# Substitutions in a nanobody against an HTH HARE-type protein

A lone tryptophan, set on a strand among loops and helices, marks the site studied here on an HTH HARE-type domain-containing protein from Rhodobacterales.

Target sequence: MVEFERVVTELLSEAEVPLDRSALYKALLDRDIAIGSPDESSDLNTLSVRMSRMKDKVVNVSGHGYWPKDRAFLPGGYVPTGVGDMPSQDVTSESDLA

Starting nanobody: EVQLVESGGGVVQPGGSLRLSCAASGSLSSFDFLYWYRQAAGIERELIATIGRRGLAHYVDSVKGRFTISRDNSENTMYLQMNSLRAEDTGLYYCAAERVIGGRLNNYWGQGTLVTVSS

This is the structural model for those sequences.
């Protein structure tokens, strides 16, 4: 699970567009990450369950696929709440607007 | 620590052009996504353009066809070319950068550069 979540996070952060379930599955196989179910259909169902447990890090952008939760995807109309509000240390002050 | 510094803002007439720059103190190539935001007086900050590591760009409808985001990793600088400027484009423009560290997205912001479009 730690290796799965790490590789999923890497794959999604490297992607410039969301990965649908099939694309993510193929990318995981290319990284030698096996789901371990008896067949591909069962693997895809298991993948969906695992992704639903990662909602603190991943969103499924409707019509597009899996994406980092805190990253915008303008073609899908997805702009996360607070992505611009919580920088690591610096925020724009109101004095800069005057 | 990475610092982002915007420049290139100014006063321009409607229909005019400006090119904004966002210089990074560290390696720009380390970021997964780069952004331009803008904020008009009394309005929430608006994301207007994104560009990924490989150069794939997206825009909100209000700037599409007029603005072009680009990145130059060799100069550690991101740009926003703004053409056909309108009064509603007036505002404070911010660059931002994003990368994953330890499975979490980390965001970095500049201080902003002012663009005023007035006749």
């Amino acid at each position: 699970m730690v290796e799965f979540e790490r590789v999923v996070t890497e794959l999604l952060s490297e992607a410039e567009v969301p990965l649908d379930r099939s694309a993510l599955y193929k990318a995981l196989l290319d990284r030698d990450i096996a789901i371990g179910s008896p067949d591909e259909s069962s693997d895809l169902n298991t993948l969906s369950v695992r992704m639903s447990r990662m909602k603190d890090k991943v969103v499924n952008v409707s019509g597009h696929g899996y994406w980092p939760k805190d990253r915008a995807f303008l073609p899908g109309g997805y702009v996360p709440t607070g992505v611009g509000d919580m920088p690591s240390q610096d925020v724009t002050s109101e004095s800069d607007l005057a | 620590e990475v610092q982002l510094v915007e420049s290139g803002g100014g006063v321009v007439q409607p229909g005019g052009s400006l090119r904004l720059s966002c210089a990074a103190s560290g390696s720009l190539s380390s970021f997964d996504f780069l952004y331009w935001y803008r904020q008009a007086a009394g309005i929430e900050r608006e994301l207007i353009a994104t560009i990924g590591r490989r150069g794939l760009a997206h825009y909100v409808d209000s700037v599409k066809g007029r603005f072009t985001i680009s990145r130059d990793n060799s100069e550690n600088t991101m740009y926003l070319q703004m053409n056909s400027l309108r009064a509603e484009d007036t505002g404070l423009y911010y660059c931002a950068a994003e990368r994953v560290i330890g499975g979490r997205l980390n965001n970095y912001w500049g201080q902003g550069t002012l663009v005023t479009v007035s006749s």

All structures and binding outcomes here come from computation, not experiment. Numbering is sequential along each chain and follows no antibody scheme.

In the starting model, the nanobody's Phe33 rests against that tryptophan, Trp67, and the target's Glu16 and Arg71. All three complementarity-determining regions (CDRs) meet the target, as does the framework. Each design carries substitutions in the nanobody and is compared with the template, the best design so far.

## Arginine 53 to histidine and glutamate 98 to asparagine

This pair is expected to reduce affinity. In the template, the backbone of Arg53 in CDR2 hydrogen-bonds to target Glu16, and Glu98 in CDR3 forms a salt bridge with target Arg71. The design cannot be placed reliably. Neutral asparagine would forfeit the charge pairing, although either substitution could be responsible.

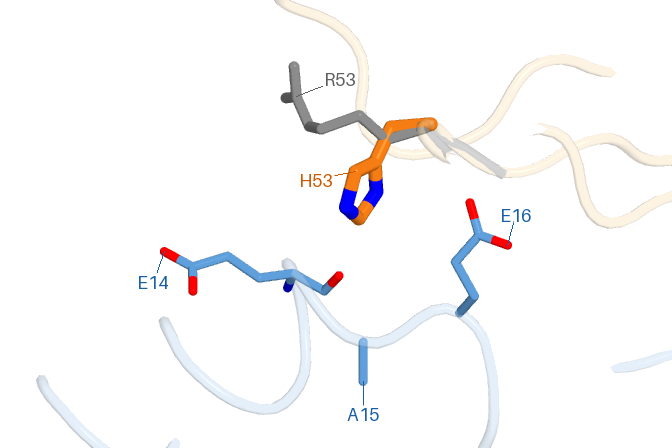
Arginine 53 to histidine, with the old side chain gray, the new one orange, and target Glu14, Ala15 and Glu16 blue. These views use one predicted model apiece and draw its polar contacts as dashes; some don't hold up in repeat predictions, and the text doesn't count them.

## Arginine 53 to tryptophan and asparagine 106 to valine

Together, these substitutions are expected to enhance affinity, and both enter the template. The pose shifts, and Trp53 keeps the backbone hydrogen bond to target Glu16 while adding a bond to the backbone of Glu14. Position 106 in CDR3 makes no stable contact before or after. Tryptophan therefore seems the likelier contributor, but its effect is not isolated.

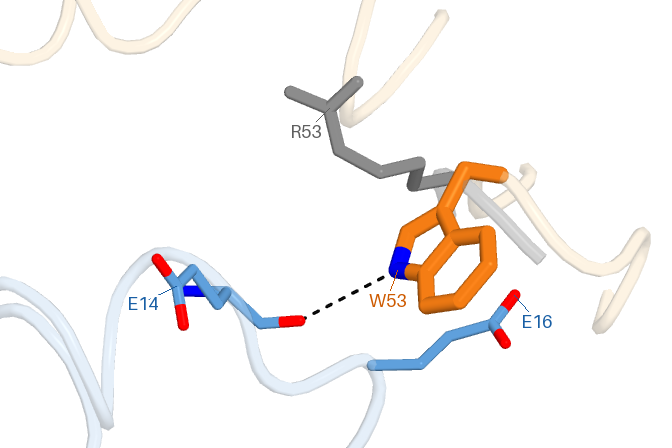
Arginine 53 to tryptophan beside target Glu14 and Glu16.

## Glutamate 98 to tyrosine and asparagine 107 to serine

A large reduction in affinity is expected from these CDR3 substitutions. Glu98 lies against target Arg71 and pairs with its charge, whereas Asn107 only grazes target Asp90. No dependable model of the complex emerges, plausibly because bulky, uncharged tyrosine cannot sustain the salt bridge.

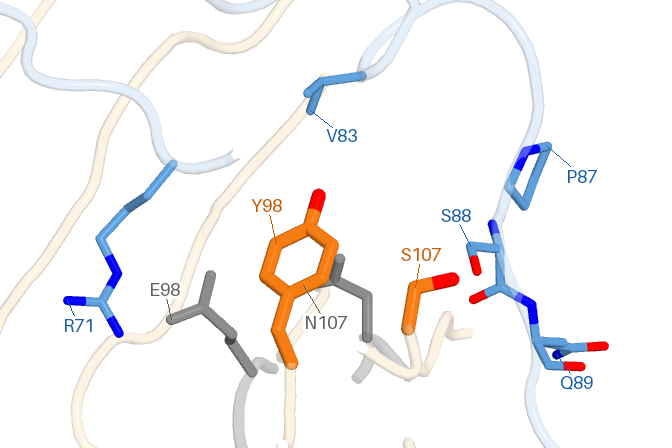
Glutamate 98 to tyrosine and asparagine 107 to serine, overlaid on the template's pose near target Arg71, Pro87 and Gln89.

## Arginine 54 to serine

Serine at this CDR2 position is expected to enhance affinity and is carried forward. Arg54 leans on target Glu16 and bonds to it through the backbone. Ser54 retains that bond and adds a side-chain hydrogen bond to the same glutamate. A short hydroxyl appears to suit it well, even though the bonds from Trp53 to target Glu14 and from Gly55 to target Glu16 disappear.

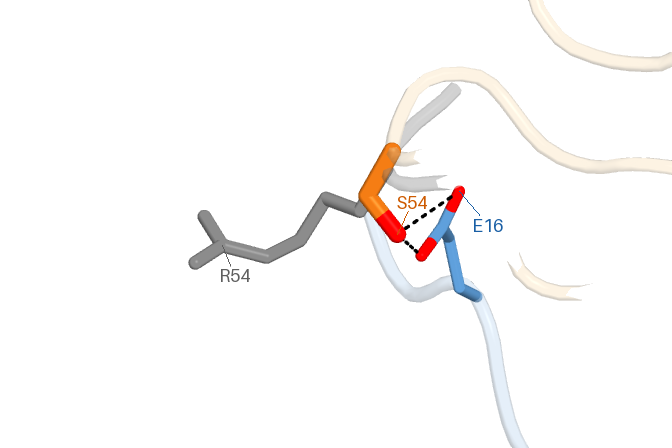
Arginine 54 to serine beside target Glu16.

## Phenylalanine 33 to glutamine and threonine 50 to tryptophan

This design is expected to reduce affinity sharply. Phe33 in CDR1 spans target Glu16, Trp67 and Arg71, while Thr50 in CDR2 meets target Leu74. With both replaced, the nanobody has no convincing position on the target. Lost aromatic packing, crowding by the new tryptophan, or both may be the cause.

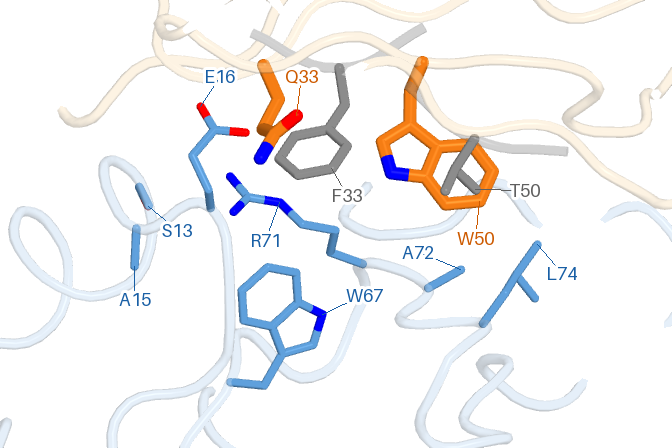
Phenylalanine 33 to glutamine and threonine 50 to tryptophan, with target Glu16, Trp67, Arg71 and Leu74.

## Glutamate 98 to leucine

On its own, leucine 98 is expected to reduce affinity greatly. The packing and salt bridge between Glu98 and target Arg71 give way to a model with no reliable pose. Leucine offers similar bulk without charge, which suggests that the carboxylate is what matters here.

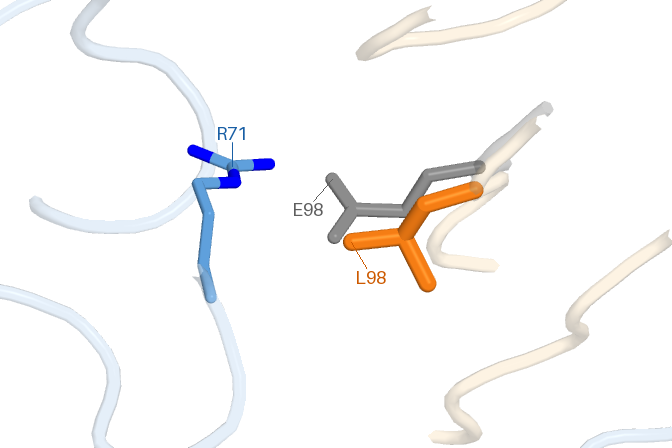
Glutamate 98 to leucine, overlaid on the template's pose beside target Arg71.

## Serine 54 to threonine and valine 106 to alanine

Expected affinity is essentially unchanged, so the template stands. Thr54 preserves serine's hydrogen bonds to target Glu16 and adds packing, consistent with either hydroxyl side chain serving here. Position 106 still lacks a lasting contact. A shifted pose brings Trp53 against target Glu14 and Ala15 without evident benefit.

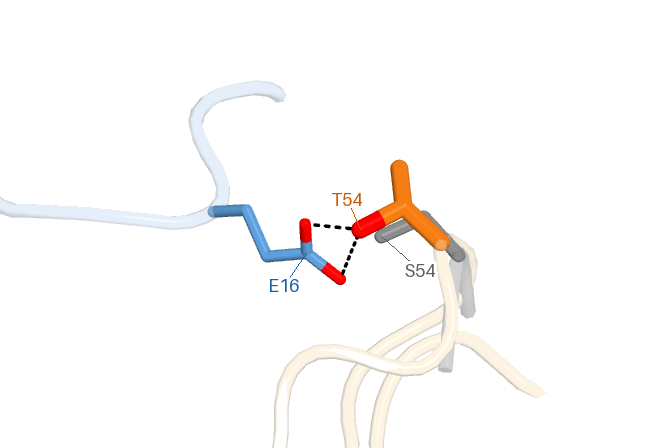
Serine 54 to threonine beside target Glu16.

## Serine 54 to arginine and leucine 105 to proline

These substitutions are expected to reduce affinity. Arg54 gives up the side-chain hydrogen bond to target Glu16, reversing an earlier favorable change. In CDR3, Leu105 rests on target Asp70 and Arg71, whereas proline meets Pro68 and Asp70. The reversal could account for the decline, leaving proline's own effect uncertain.

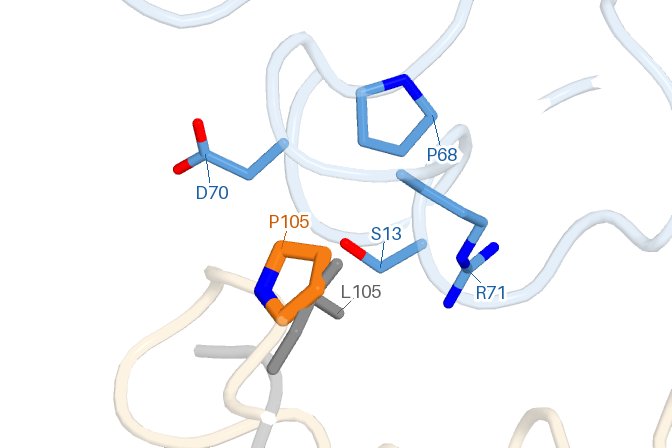
Leucine 105 to proline near target Pro68, Asp70 and Arg71.

## Aspartate 32 to threonine and valine 100 to threonine

Enhanced affinity is expected from the two threonines, and both join the template. In CDR1, Asp32 only brushes target Arg71, and Thr32 lightly touches both it and Ser13. Position 100 in CDR3 sits against target Ser13 before and after. These local contacts explain little. Trp53 does regain its bond to the backbone of target Glu14, so the benefit may be indirect.

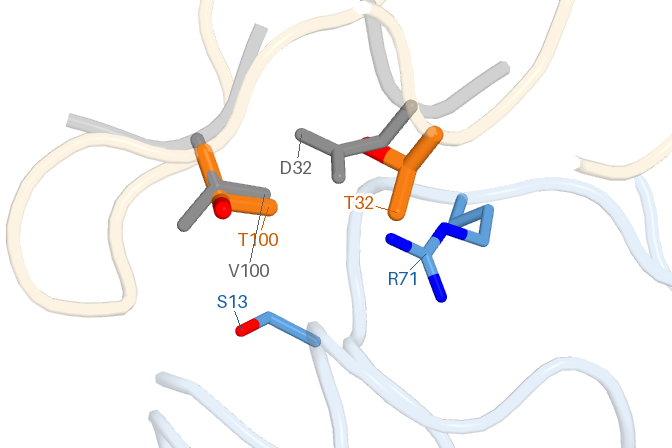
Aspartate 32 to threonine and valine 100 to threonine near target Ser13 and Arg71.

## Tryptophan 53 to tyrosine

Tyrosine is expected to leave affinity about the same and is not retained. Like tryptophan, it lies against target Glu16 and bonds to it through the backbone. The bond to target Glu14 is lost, as is that from framework Arg45 to target Gly84, suggesting that neither is essential.

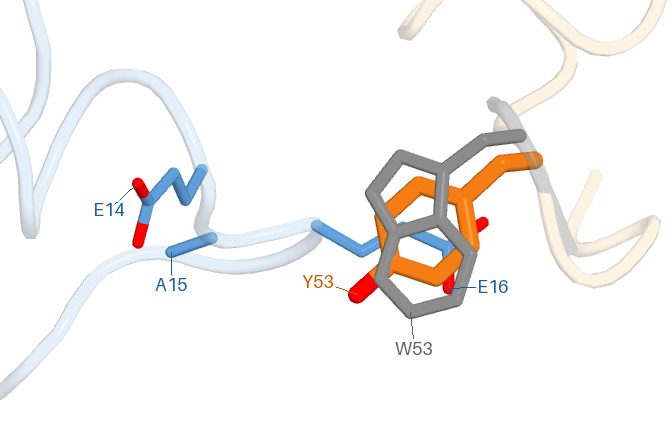
Tryptophan 53 to tyrosine beside target Glu14, Ala15 and Glu16.

## Glutamate 98 to leucine in the updated template

With Thr32 and Thr100 present, leucine 98 is again expected to reduce affinity severely. It removes the acidic partner of target Arg71, and no trustworthy pose results. The threonines apparently cannot compensate for the missing salt bridge.

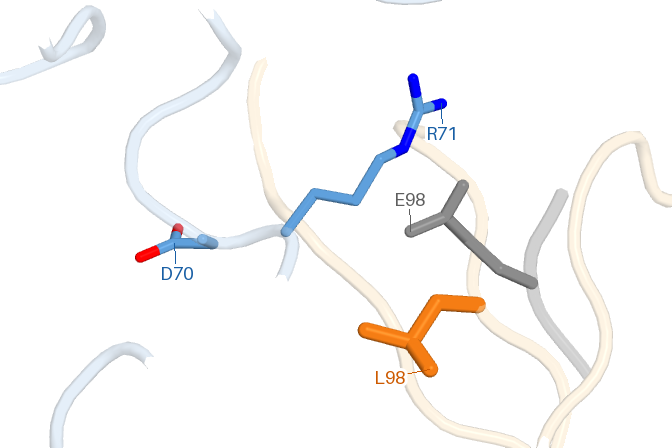
Glutamate 98 to leucine, overlaid on the template's pose near target Asp70 and Arg71.

## Glycine 52 to serine and leucine 105 to glutamine

Little change in affinity is expected, and the template is kept. Gly52 in CDR2 scarcely reaches target Glu16, but serine packs and hydrogen-bonds there. Gln105 stays against target Asp70, leaves Arg71 and bonds to Ser13. As the pose shifts, Trp53 and Arg45 lose their hydrogen bonds to the target, so gains and losses may cancel.

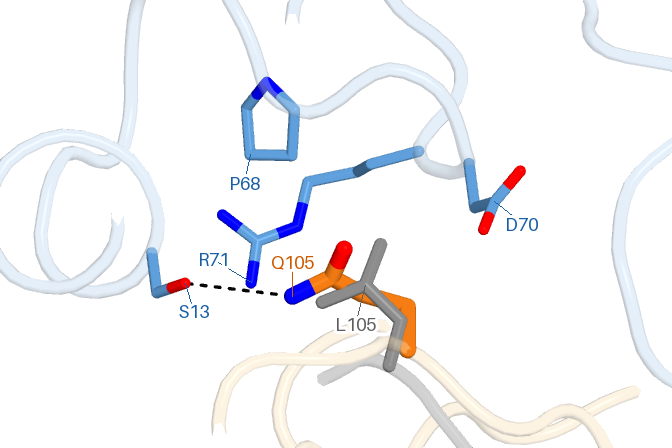
Leucine 105 to glutamine near target Ser13, Asp70 and Arg71.

## Threonine 32 to glutamine

Glutamine 32 leaves expected affinity roughly level and is not adopted. Where threonine makes only glancing contact, the longer amide bonds to the backbone of target Ser13 and Glu14 and rests on the latter. Meanwhile, Arg45 loses its bond to target Gly84. That loss, or the cost of removing water from polar groups, may offset the new bonds.

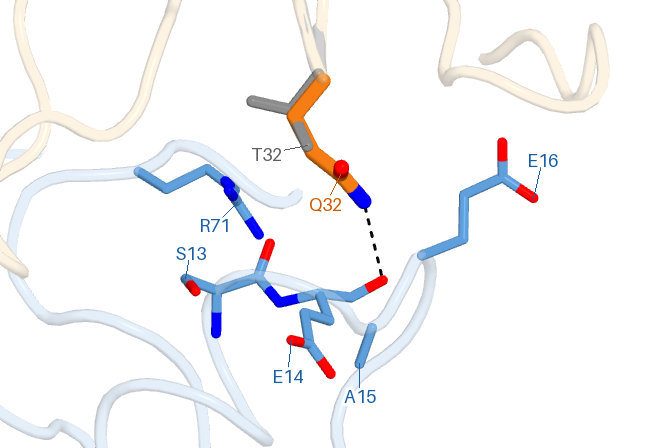
Threonine 32 to glutamine near target Ser13, Glu14 and Arg71.

## Leucine 56 to glycine and leucine 105 to aspartate

This combination is expected to reduce affinity markedly. Leu56 in CDR2 only skims target Glu16 and Val17, while Leu105 lies on target Asp70 and Arg71. The design yields no credible pose. Aspartate may be repelled by target Asp70, and glycine may loosen CDR2, but the effects cannot be separated.

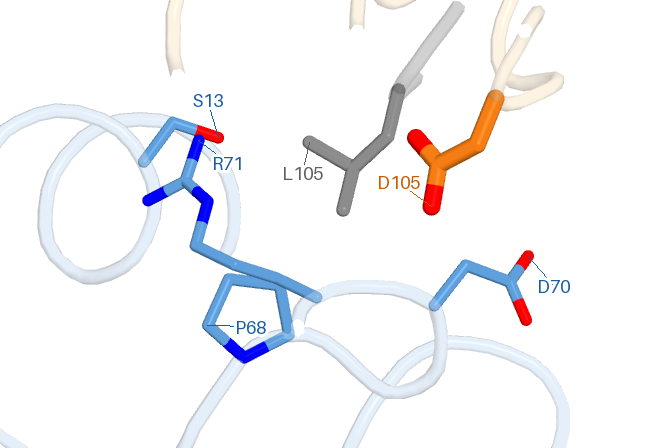
Leucine 105 to aspartate near target Pro68, Asp70 and Arg71.

## Phenylalanine 33 to lysine and leucine 56 to tryptophan

Strongly reduced affinity is expected here. In a shifted pose, Lys33 bonds to the backbone of target Ala72 and remains against Arg71, but loses phenylalanine's contacts with Glu16 and Trp67. Trp56 settles on target Val17, while the bonds from Arg45 and Trp53 to the target backbone disappear. Replacing a flat ring with a positive charge beside an arginine is a plausible cause, though Trp56 may contribute.

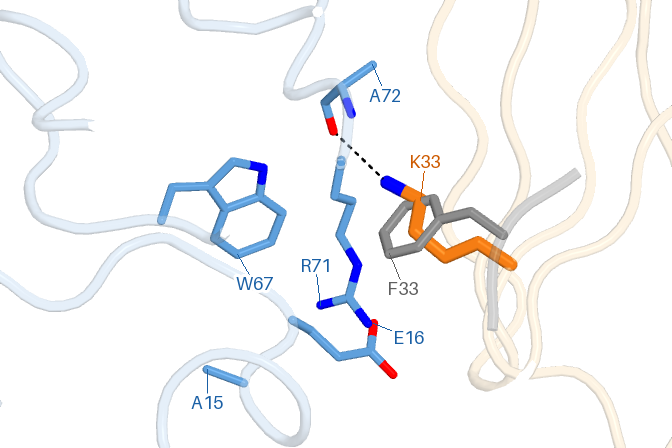
Phenylalanine 33 to lysine among target Glu16, Trp67, Arg71 and Ala72.

## Serine 54 to arginine and isoleucine 101 to valine

The pair is expected to reduce affinity. Arg54 again lacks serine's side-chain bond to target Glu16, and position 101 in CDR3 has no persistent contact with either side chain. The pose shifts, separating Arg45 from target Gly84 and breaking the bond from Trp53 to target Glu14. The result fits a preference for a small hydroxyl residue at 54.

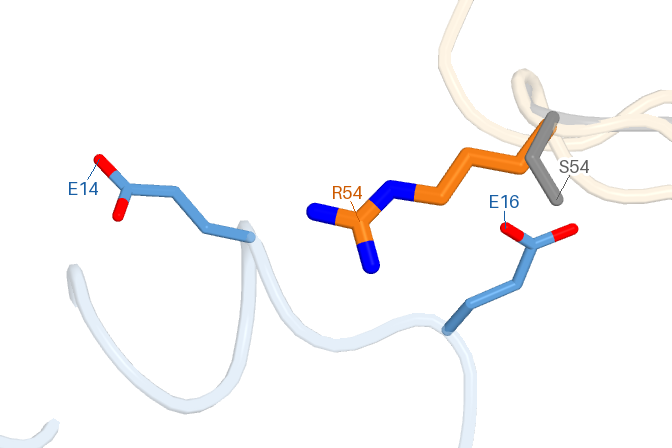
Serine 54 to arginine near target Glu14 and Glu16, with the template overlaid on the new pose.

## Leucine 105 to lysine

Reduced affinity is expected with lysine at 105. It contacts target Pro68 and forms a salt bridge with Asp70, but brings positive charge close to Arg71, where leucine simply packs. Glu98 also loses its packing on that arginine, and Arg45 its packing on target Gly84. Repulsion and disturbed packing may outweigh the new salt bridge.

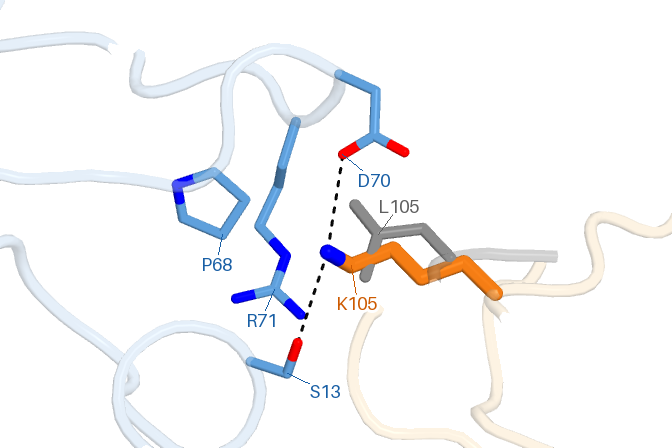
Leucine 105 to lysine near target Pro68, Asp70 and Arg71.

## The resulting design and the preferences of the site

The best design overall combines aspartate 32 to threonine, arginine 53 to tryptophan, arginine 54 to serine, valine 100 to threonine and asparagine 106 to valine. Together they are expected to enhance affinity greatly over the start, and the interface is modelled with moderate confidence.

Final nanobody: EVQLVESGGGVVQPGGSLRLSCAASGSLSSFTFLYWYRQAAGIERELIATIGWSGLAHYVDSVKGRFTISRDNSENTMYLQMNSLRAEDTGLYYCAAERTIGGRLVNYWGQGTLVTVSS

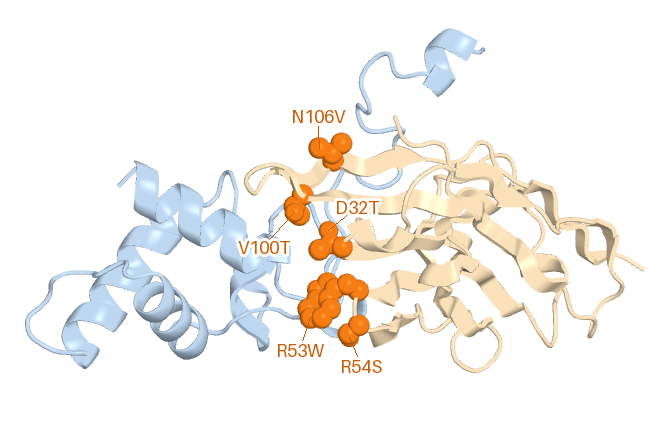
The whole final complex, with the target pale blue, the nanobody pale orange and the substituted side chains as orange spheres.

The predictions favor a binder organized around the target's Arg71 and Glu16. Glutamate at nanobody position 98 supplies the arginine's countercharge, and serine or threonine at 54 offers the target glutamate a hydroxyl. Phenylalanine at 33 spans both residues and target Trp67, although its importance is inferred only from paired substitutions. Tryptophan and tyrosine serve similarly at 53. Around this core, the nanobody's Leu47, Thr50, His58 and Val60 cover target Leu74, and framework residues meet the target loop from Val83 to Pro87.

At 105, the models favor a neutral side chain such as leucine, probably because a charge of either sign would find a like charge in target Asp70 or Arg71. They argue against removing the acid at 98, placing arginine at 54 or, more tentatively, exchanging the ring at 33 for a polar chain. Extra hydrogen bonds at 32, 52 or 105 bring no predicted gain in designs that lose existing ones elsewhere.